# Nanobody design against a DUF6455 domain-containing protein

The target was a DUF6455 domain-containing protein from Paracoccaceae.

Target sequence: MIGYVEAPMAWGLTRGMARVLDVNLTDAVVDGWMSREELAELVDRCQACDRAGDCVPWLGKTARAEALPAFCKNKSALEALRAV

Starting nanobody, numbered sequentially like the target: QVQLVESGGGLVQAGGSLRLSCAVSGRLLPVFVIGWFRQAPGKEREFVATITSLLGRELYADSVKGRFTISRDTAKNMVFLQMNSLKIEDTALYYCAVAYRYSSYTELLPEEVDYWGQGTQVTVSS

Computed backbone of the complex, before any changes:
Amino acid sequence: MIGYVEAPMAWGLTRGMARVLDVNLTDAVVDGWMSREELAELVDRCQACDRAGDCVPWLGKTARAEALPAFCKNKSALEALRAV
Amino acid sequence: QVQLVESGGGLVQAGGSLRLSCAVSGRLLPVFVIGWFRQAPGKEREFVATITSLLGRELYADSVKGRFTISRDTAKNMVFLQMNSLKIEDTALYYCAVAYRYSSYTELLPEEVDYWGQGTQVTVSS
């Protein structure tokens, strides 16, 4: 599982996008809605993402939202987790 | 209510191929795992393959790895199992299955399944 130690920036961006949607990634894993491998894949997408220049400012000005911006590779998955 | 209807079963020679389909009707939560189990006569249902709705992660039983491929068509609410290089021991009733909660460390257990289909028969002859 990728955590803060291995990918601190990617983890922070992933959690930030989840936070804006009021999604708790840790609870989703603990409750069995998402696997540890899927959490790691969300973080890997952020680590490989070249859109931090759009992501960071958006997170800095957005406390809450019902949807993530279209540039986010994790938009679909994170929005689905709002239902759980 | 959620219903699962399998199709595509039949009789096929060893070494041949079949493609199973599972049509999903009704409303699922957007986070689930869907896949296939099989049951040979006198045996318990065994895990074959699953795919997750969230990120499309695939998991296969060791006995089918490299021969079977699971896939989804999300627009049509369908799941497919492409079965290649079929063996006589693949003969079974194949069930579509959906579960909301799963573990990444183990295959989905039959008791974790929330919805079952009625099954489609696959018979592999020599």

All structures and binding effects were predicted by evaluating modelled interfaces, and none was measured.

1. With V31L in CDR1 and R57K in CDR2, computed binding went down sharply from the starting design, which remained the incumbent. Binder V31 had sat against target W33, A80, L81 and V84, while R57 lay along target E37 and E38 and formed a salt bridge with E41. Both substitutions preserved the side chain's character, yet the variant could not be placed reliably, so shape may have mattered too.

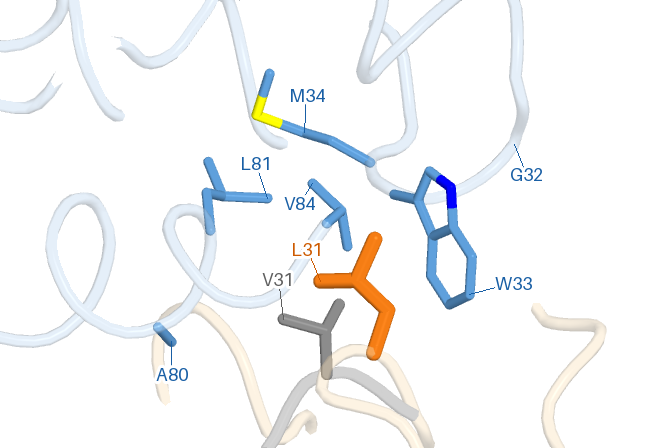
V31L beside target W33, A80, L81 and V84, with the old side chain gray, the new one orange and the target's residues blue. Each close-up shows one of several predicted models, with close polar atoms joined by dashes; the discussion ignores those that don't recur across predictions.

2. Y102S and T106G, both in CDR3, improved the modelled interface, and this variant became the incumbent. Serine kept the backbone-to-backbone hydrogen bond with target G32 but gave up the tyrosine's packing on target S35 and its hydrogen bonds to the S35 backbone and E38. Position 106 had no steady contact either way. The contacts did not explain the gain, though a smaller side chain and a flexible glycine may have let the loop settle.

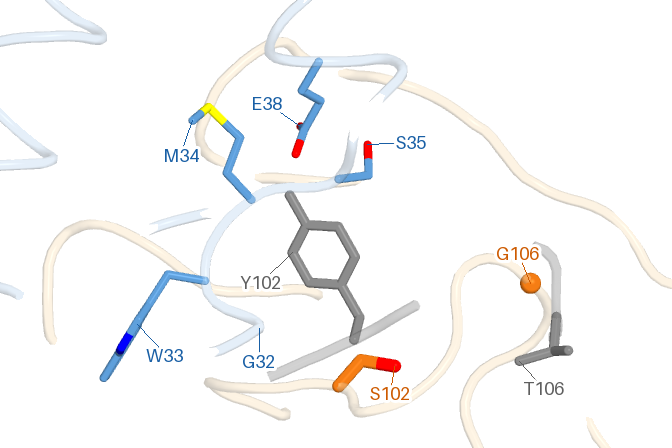
Y102S and T106G with target G32, S35 and E38.

3. The pair V31I and L55A ranked far worse and gave no dependable pose. Isoleucine added bulk at the hydrophobic patch around target W33, while alanine removed most of a CDR2 leucine that had rested on helical target residues E38, E41 and L42. Crowding or lost packing could have been responsible.

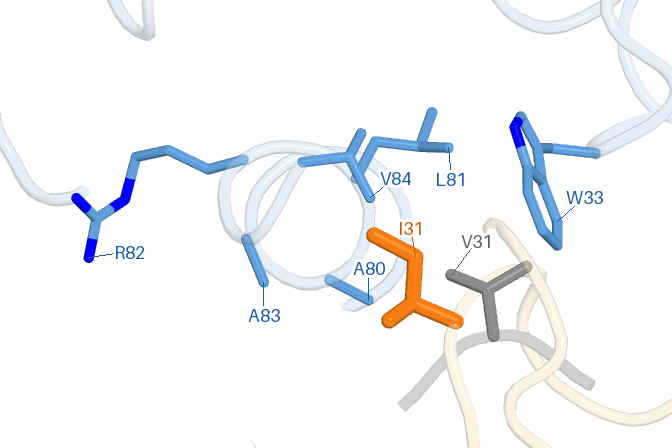
V31I among target W33, A80, L81 and V84.

4. V31P with L55G was predicted to impair binding severely, leaving the binder's position uncertain. Proline restricts the backbone and removes its amide hydrogen, a possible problem directly after binder P30. Glycine left no side chain to cover target L42.

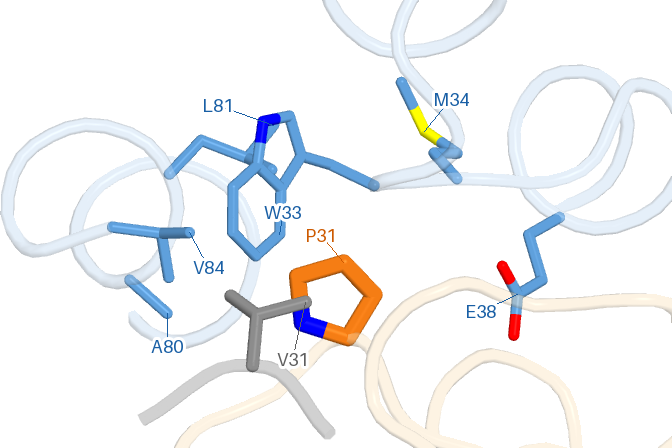
V31P near target W33, L81 and V84.

5. The CDR1 substitutions L29F and P30A were strongly disfavored by the calculation. Binder L29 had leaned on target W33, and P30 on target A80 and A83. No reliable pose emerged, but a larger ring beside the tryptophan and the loss of proline's rigidity could each have disturbed the loop.

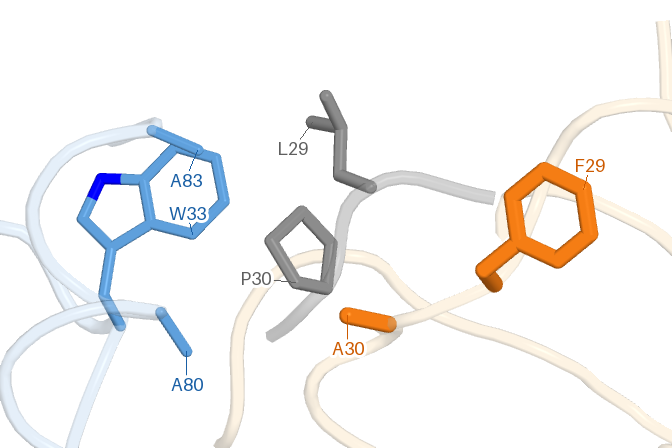
L29F and P30A laid onto the earlier design's pose, with target W33, A80 and A83.

6. After T52G in CDR2 and R101H in CDR3, the modelled interface deteriorated greatly. Histidine retained the arginine's hydrogen bond to the target D31 backbone and its contact with W33, though it no longer packed on D31. Glycine lost the threonine's hydrogen bond and packing with target E38, and binder L54 and R57 also came away from that glutamate. This suggested that T52 helped seat CDR2, although the histidine may have contributed to the drop.

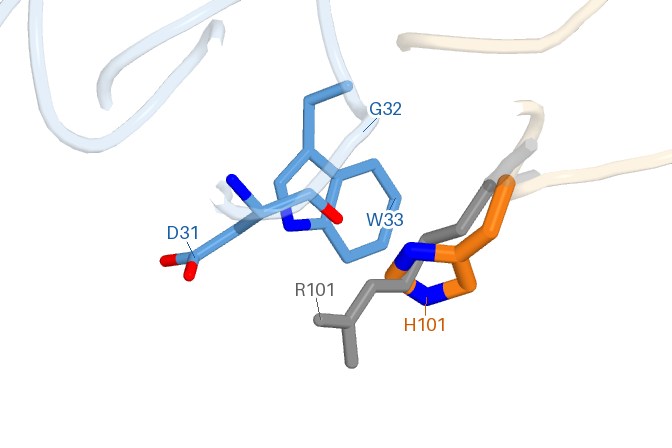
R101H beside target D31, G32 and W33.

7. L54Y together with Y100L sent computed binding steeply down, and no convincing complex was found. In CDR2, L54 had fitted among target M34, E38, A77 and L81, a largely nonpolar site that might not accommodate a tyrosine. In CDR3, leucine replaced an aromatic ring that had packed against target W33.

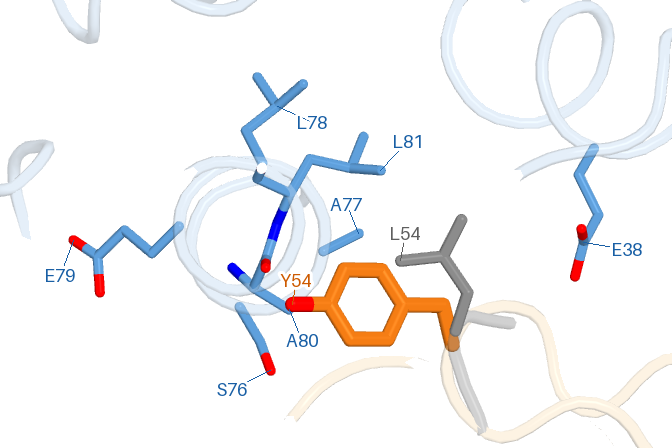
L54Y laid onto the earlier design's pose, near target E38, A77 and L81.

8. A variant carrying L55S and Y100T ranked much worse and could not be positioned with confidence. Both substitutions put small polar residues where larger ones had covered target surface, around L42 for binder L55 and at W33 for Y100. Lost hydrophobic burial was a plausible cause.

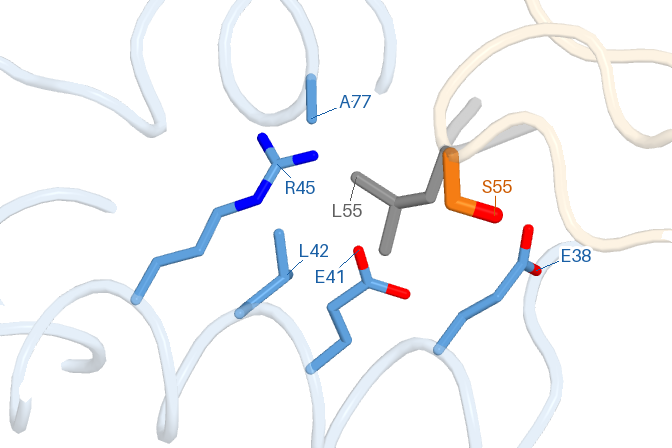
L55S laid onto the earlier design's pose, facing target E38, E41 and L42.

9. Y105D and D114N in CDR3 were predicted to improve binding, and both joined S102 and G106 in the incumbent. By this stage binder Y105 had only packed on target R36, whereas aspartate formed a salt bridge with that arginine and a hydrogen bond to its backbone. Position 114 made no steady contact before or after. Charge pairing was the likelier explanation, but removing the negative charge at 114 might also have helped against an acidic target surface.

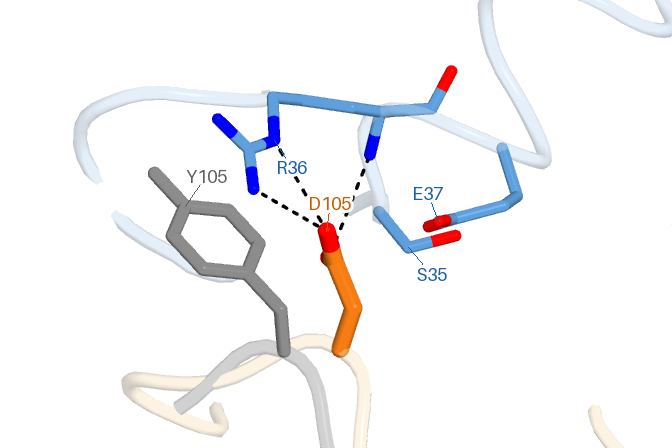
Y105D with target S35, R36 and E37.

10. With the reversions D105Y and G106T, computed binding went down. The salt bridge and hydrogen bond to target R36 disappeared, and the tyrosine only grazed target G32, M34 and S35. Threonine made no steady contact, so any effect it had was probably on the loop's conformation.

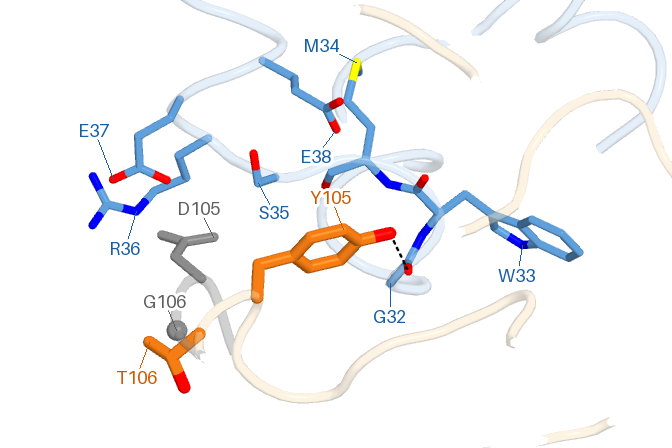
D105Y and G106T with target G32, M34, S35 and R36.

11. R57T and the CDR3 substitution L109K left the ranking essentially unchanged and were not retained. Binder R57, by now without its salt bridge, had been packing on target E37 and E38. Threonine exchanged this for a hydrogen bond to E38, while position 109 stayed out of steady contact. Arginine therefore seemed dispensable at 57, at least in this combination.

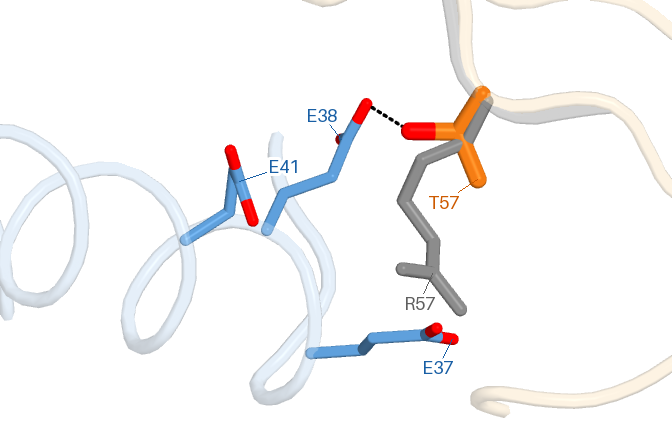
R57T facing target E37, E38 and E41.

12. The calculation disfavored P30R combined with L55M. Methionine kept the leucine's contacts, reached target R45 and added a backbone hydrogen bond to target E38, and binder D105 gained packing on target S35. However, arginine at 30 touched target A80 without A83, binder V31 lost target L81, and binder R101 lost target G32. A loosened CDR1 may have outweighed the added contacts.

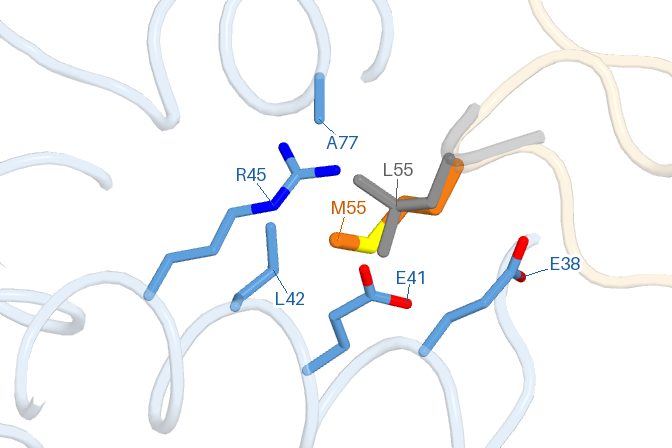
L55M alongside target E38, E41, L42 and R45.

13. On introducing L29M and R57G, the modelled interface deteriorated markedly. Methionine still packed on target W33, but glycine gave up target E37 and E38 and replaced them with nothing. Since threonine had been tolerated at 57, the loop may have needed some side chain there, for contact or for stiffness. A cost from the methionine could not be excluded.

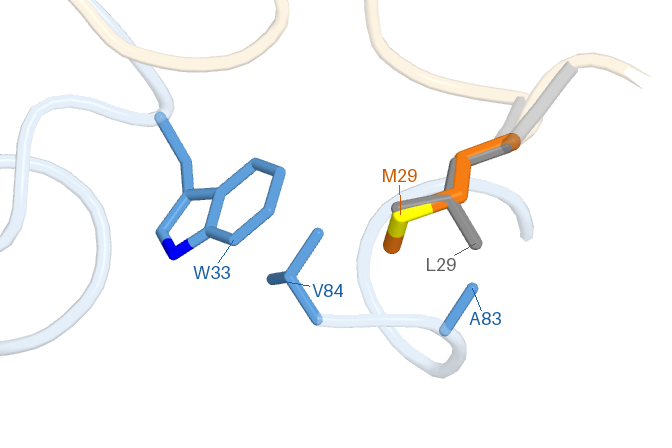
L29M near target W33, A83 and V84.

14. S103R and D105Y in CDR3 made no appreciable difference to computed binding, and the incumbent stayed. Tyrosine traded the aspartate's polar bonds with target R36 for packing on it. Arginine brushed target V30, D31 and G32, where serine had made no steady contact. Unlike round 10, this variant kept G106, so either that glycine or the new arginine may have cushioned the loss of the salt bridge.

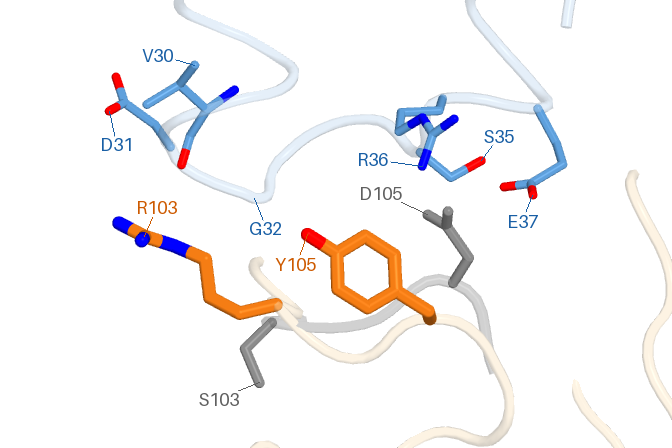
S103R and D105Y with target V30, D31, G32 and R36.

15. L29N with L55R ranked far below the incumbent, without a trustworthy pose. Asparagine put a polar amide where leucine had met target W33. Arginine at 55 might have been expected to suit target E38 and E41, but that site also held the nonpolar L42 and lay close to the positively charged R45.

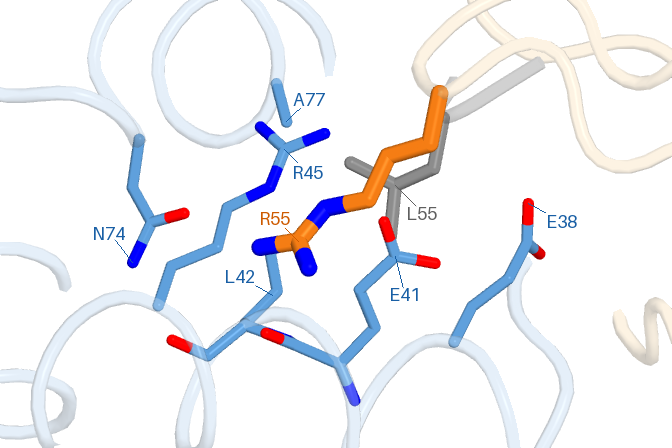
L55R laid onto the earlier design's pose, near target E38, E41, L42 and R45.

16. L54F and D105S were predicted to impair binding heavily, and the complex was no longer well defined. Serine could not form the salt bridge to target R36, but losing that bridge had cost less in rounds 10 and 14. Suspicion thus fell on the phenylalanine, which, like tyrosine earlier, may have been too large for the space between target M34, A77 and L81.

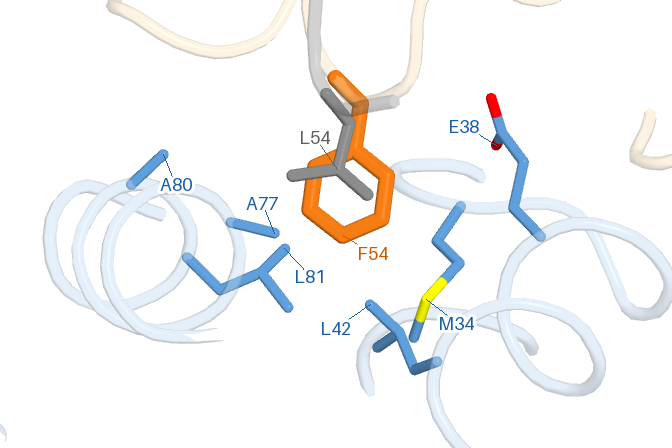
L54F among target M34, E38, A77 and L81.

17. Computed binding fell a long way with T52Y and L55Q in CDR2, and no pose could be assigned confidently. Tyrosine probably could not reproduce the short threonine's close hydrogen bond to target E38. Glutamine brought a polar tip to the spot where leucine had covered target L42.

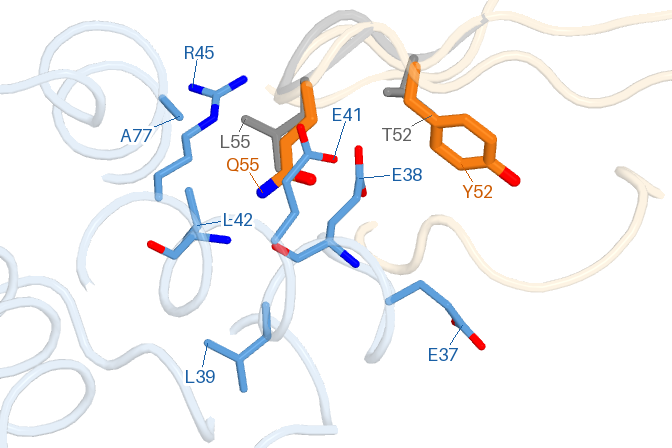
T52Y and L55Q laid onto the earlier design's pose, with target E38, E41 and L42.

18. The CDR3 pair R101W and S102A was heavily disfavored, again with an uncertain pose. Binder R101 had hydrogen-bonded to the target D31 backbone and packed on G32 and W33. Alanine could in principle have kept the backbone bond from position 102 to target G32, making the bulky tryptophan the likelier, though unproven, cause.

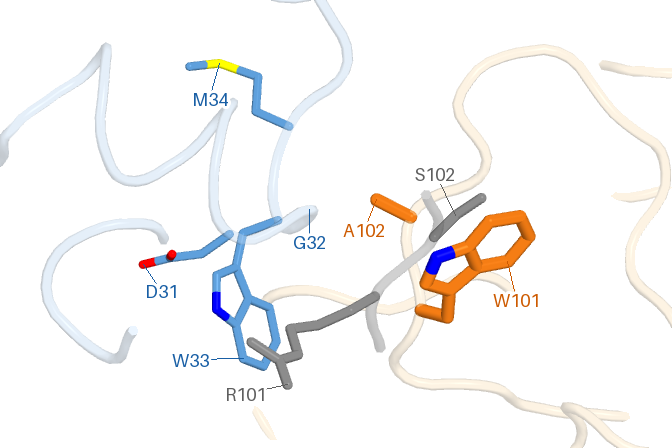
R101W and S102A against target D31, G32, W33 and M34.

19. V31A plus D105L ranked much worse and yielded no reliable complex. Alanine would have filled less of the patch formed by target W33, A80, L81 and V84, and leucine offered no charge to target R36. Larger and smaller replacements for V31 had now fared poorly, consistent with a close fit, though each came with a second substitution.

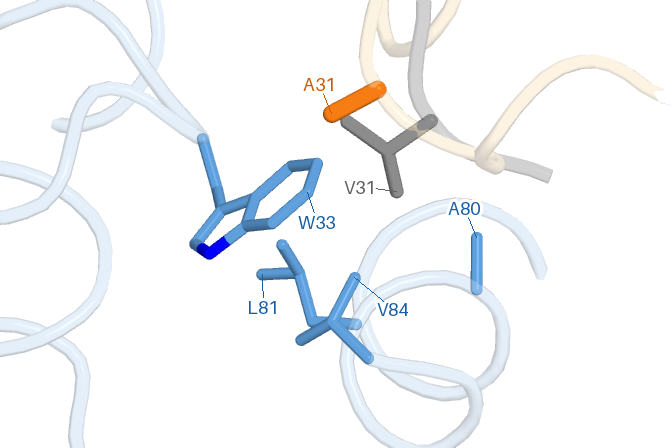
V31A beside target W33, A80, L81 and V84.

The best design was the incumbent from round 9, carrying Y102S, Y105D, T106G and D114N. It ranked far better than the start, and its interface was predicted with confidence.

Final sequence: QVQLVESGGGLVQAGGSLRLSCAVSGRLLPVFVIGWFRQAPGKEREFVATITSLLGRELYADSVKGRFTISRDTAKNMVFLQMNSLKIEDTALYYCAVAYRSSSDGELLPEEVNYWGQGTQVTVSS

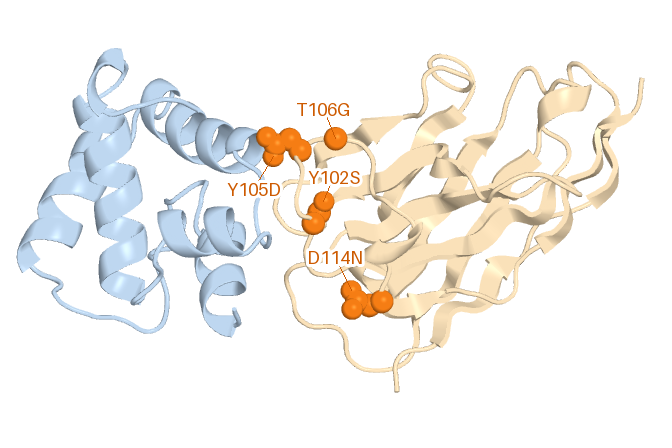
The final complex, with the target pale blue, the binder pale orange and the side chains that differ from the start as orange spheres.

The predictions favored a binder that covered the target's hydrophobic surface with closely fitting side chains. Binder L29, V31 and Y100 met target W33, while P30, V31 and L54 covered the helix bearing A77, A80 and L81, and L55 lay over L42. Around target E38, the calculations favored a short hydrogen-bonding threonine at binder position 52 and either arginine or threonine at 57. In CDR3, the favored arrangement had R101 and a small residue at 102 bonding to the backbone of target D31 and G32, aspartate at 105 facing target R36, and glycine at 106. Asparagine at 114 accompanied a gain without making steady contact.

The changes to avoid, by these predictions, were resizing V31, replacing P30 or Y100, placing aromatic rings at 52, 54 or 101, putting small or polar residues at 55, and introducing glycine at 52 or 57. Because every substitution was tested in a pair, these preferences remained inferences about the individual positions.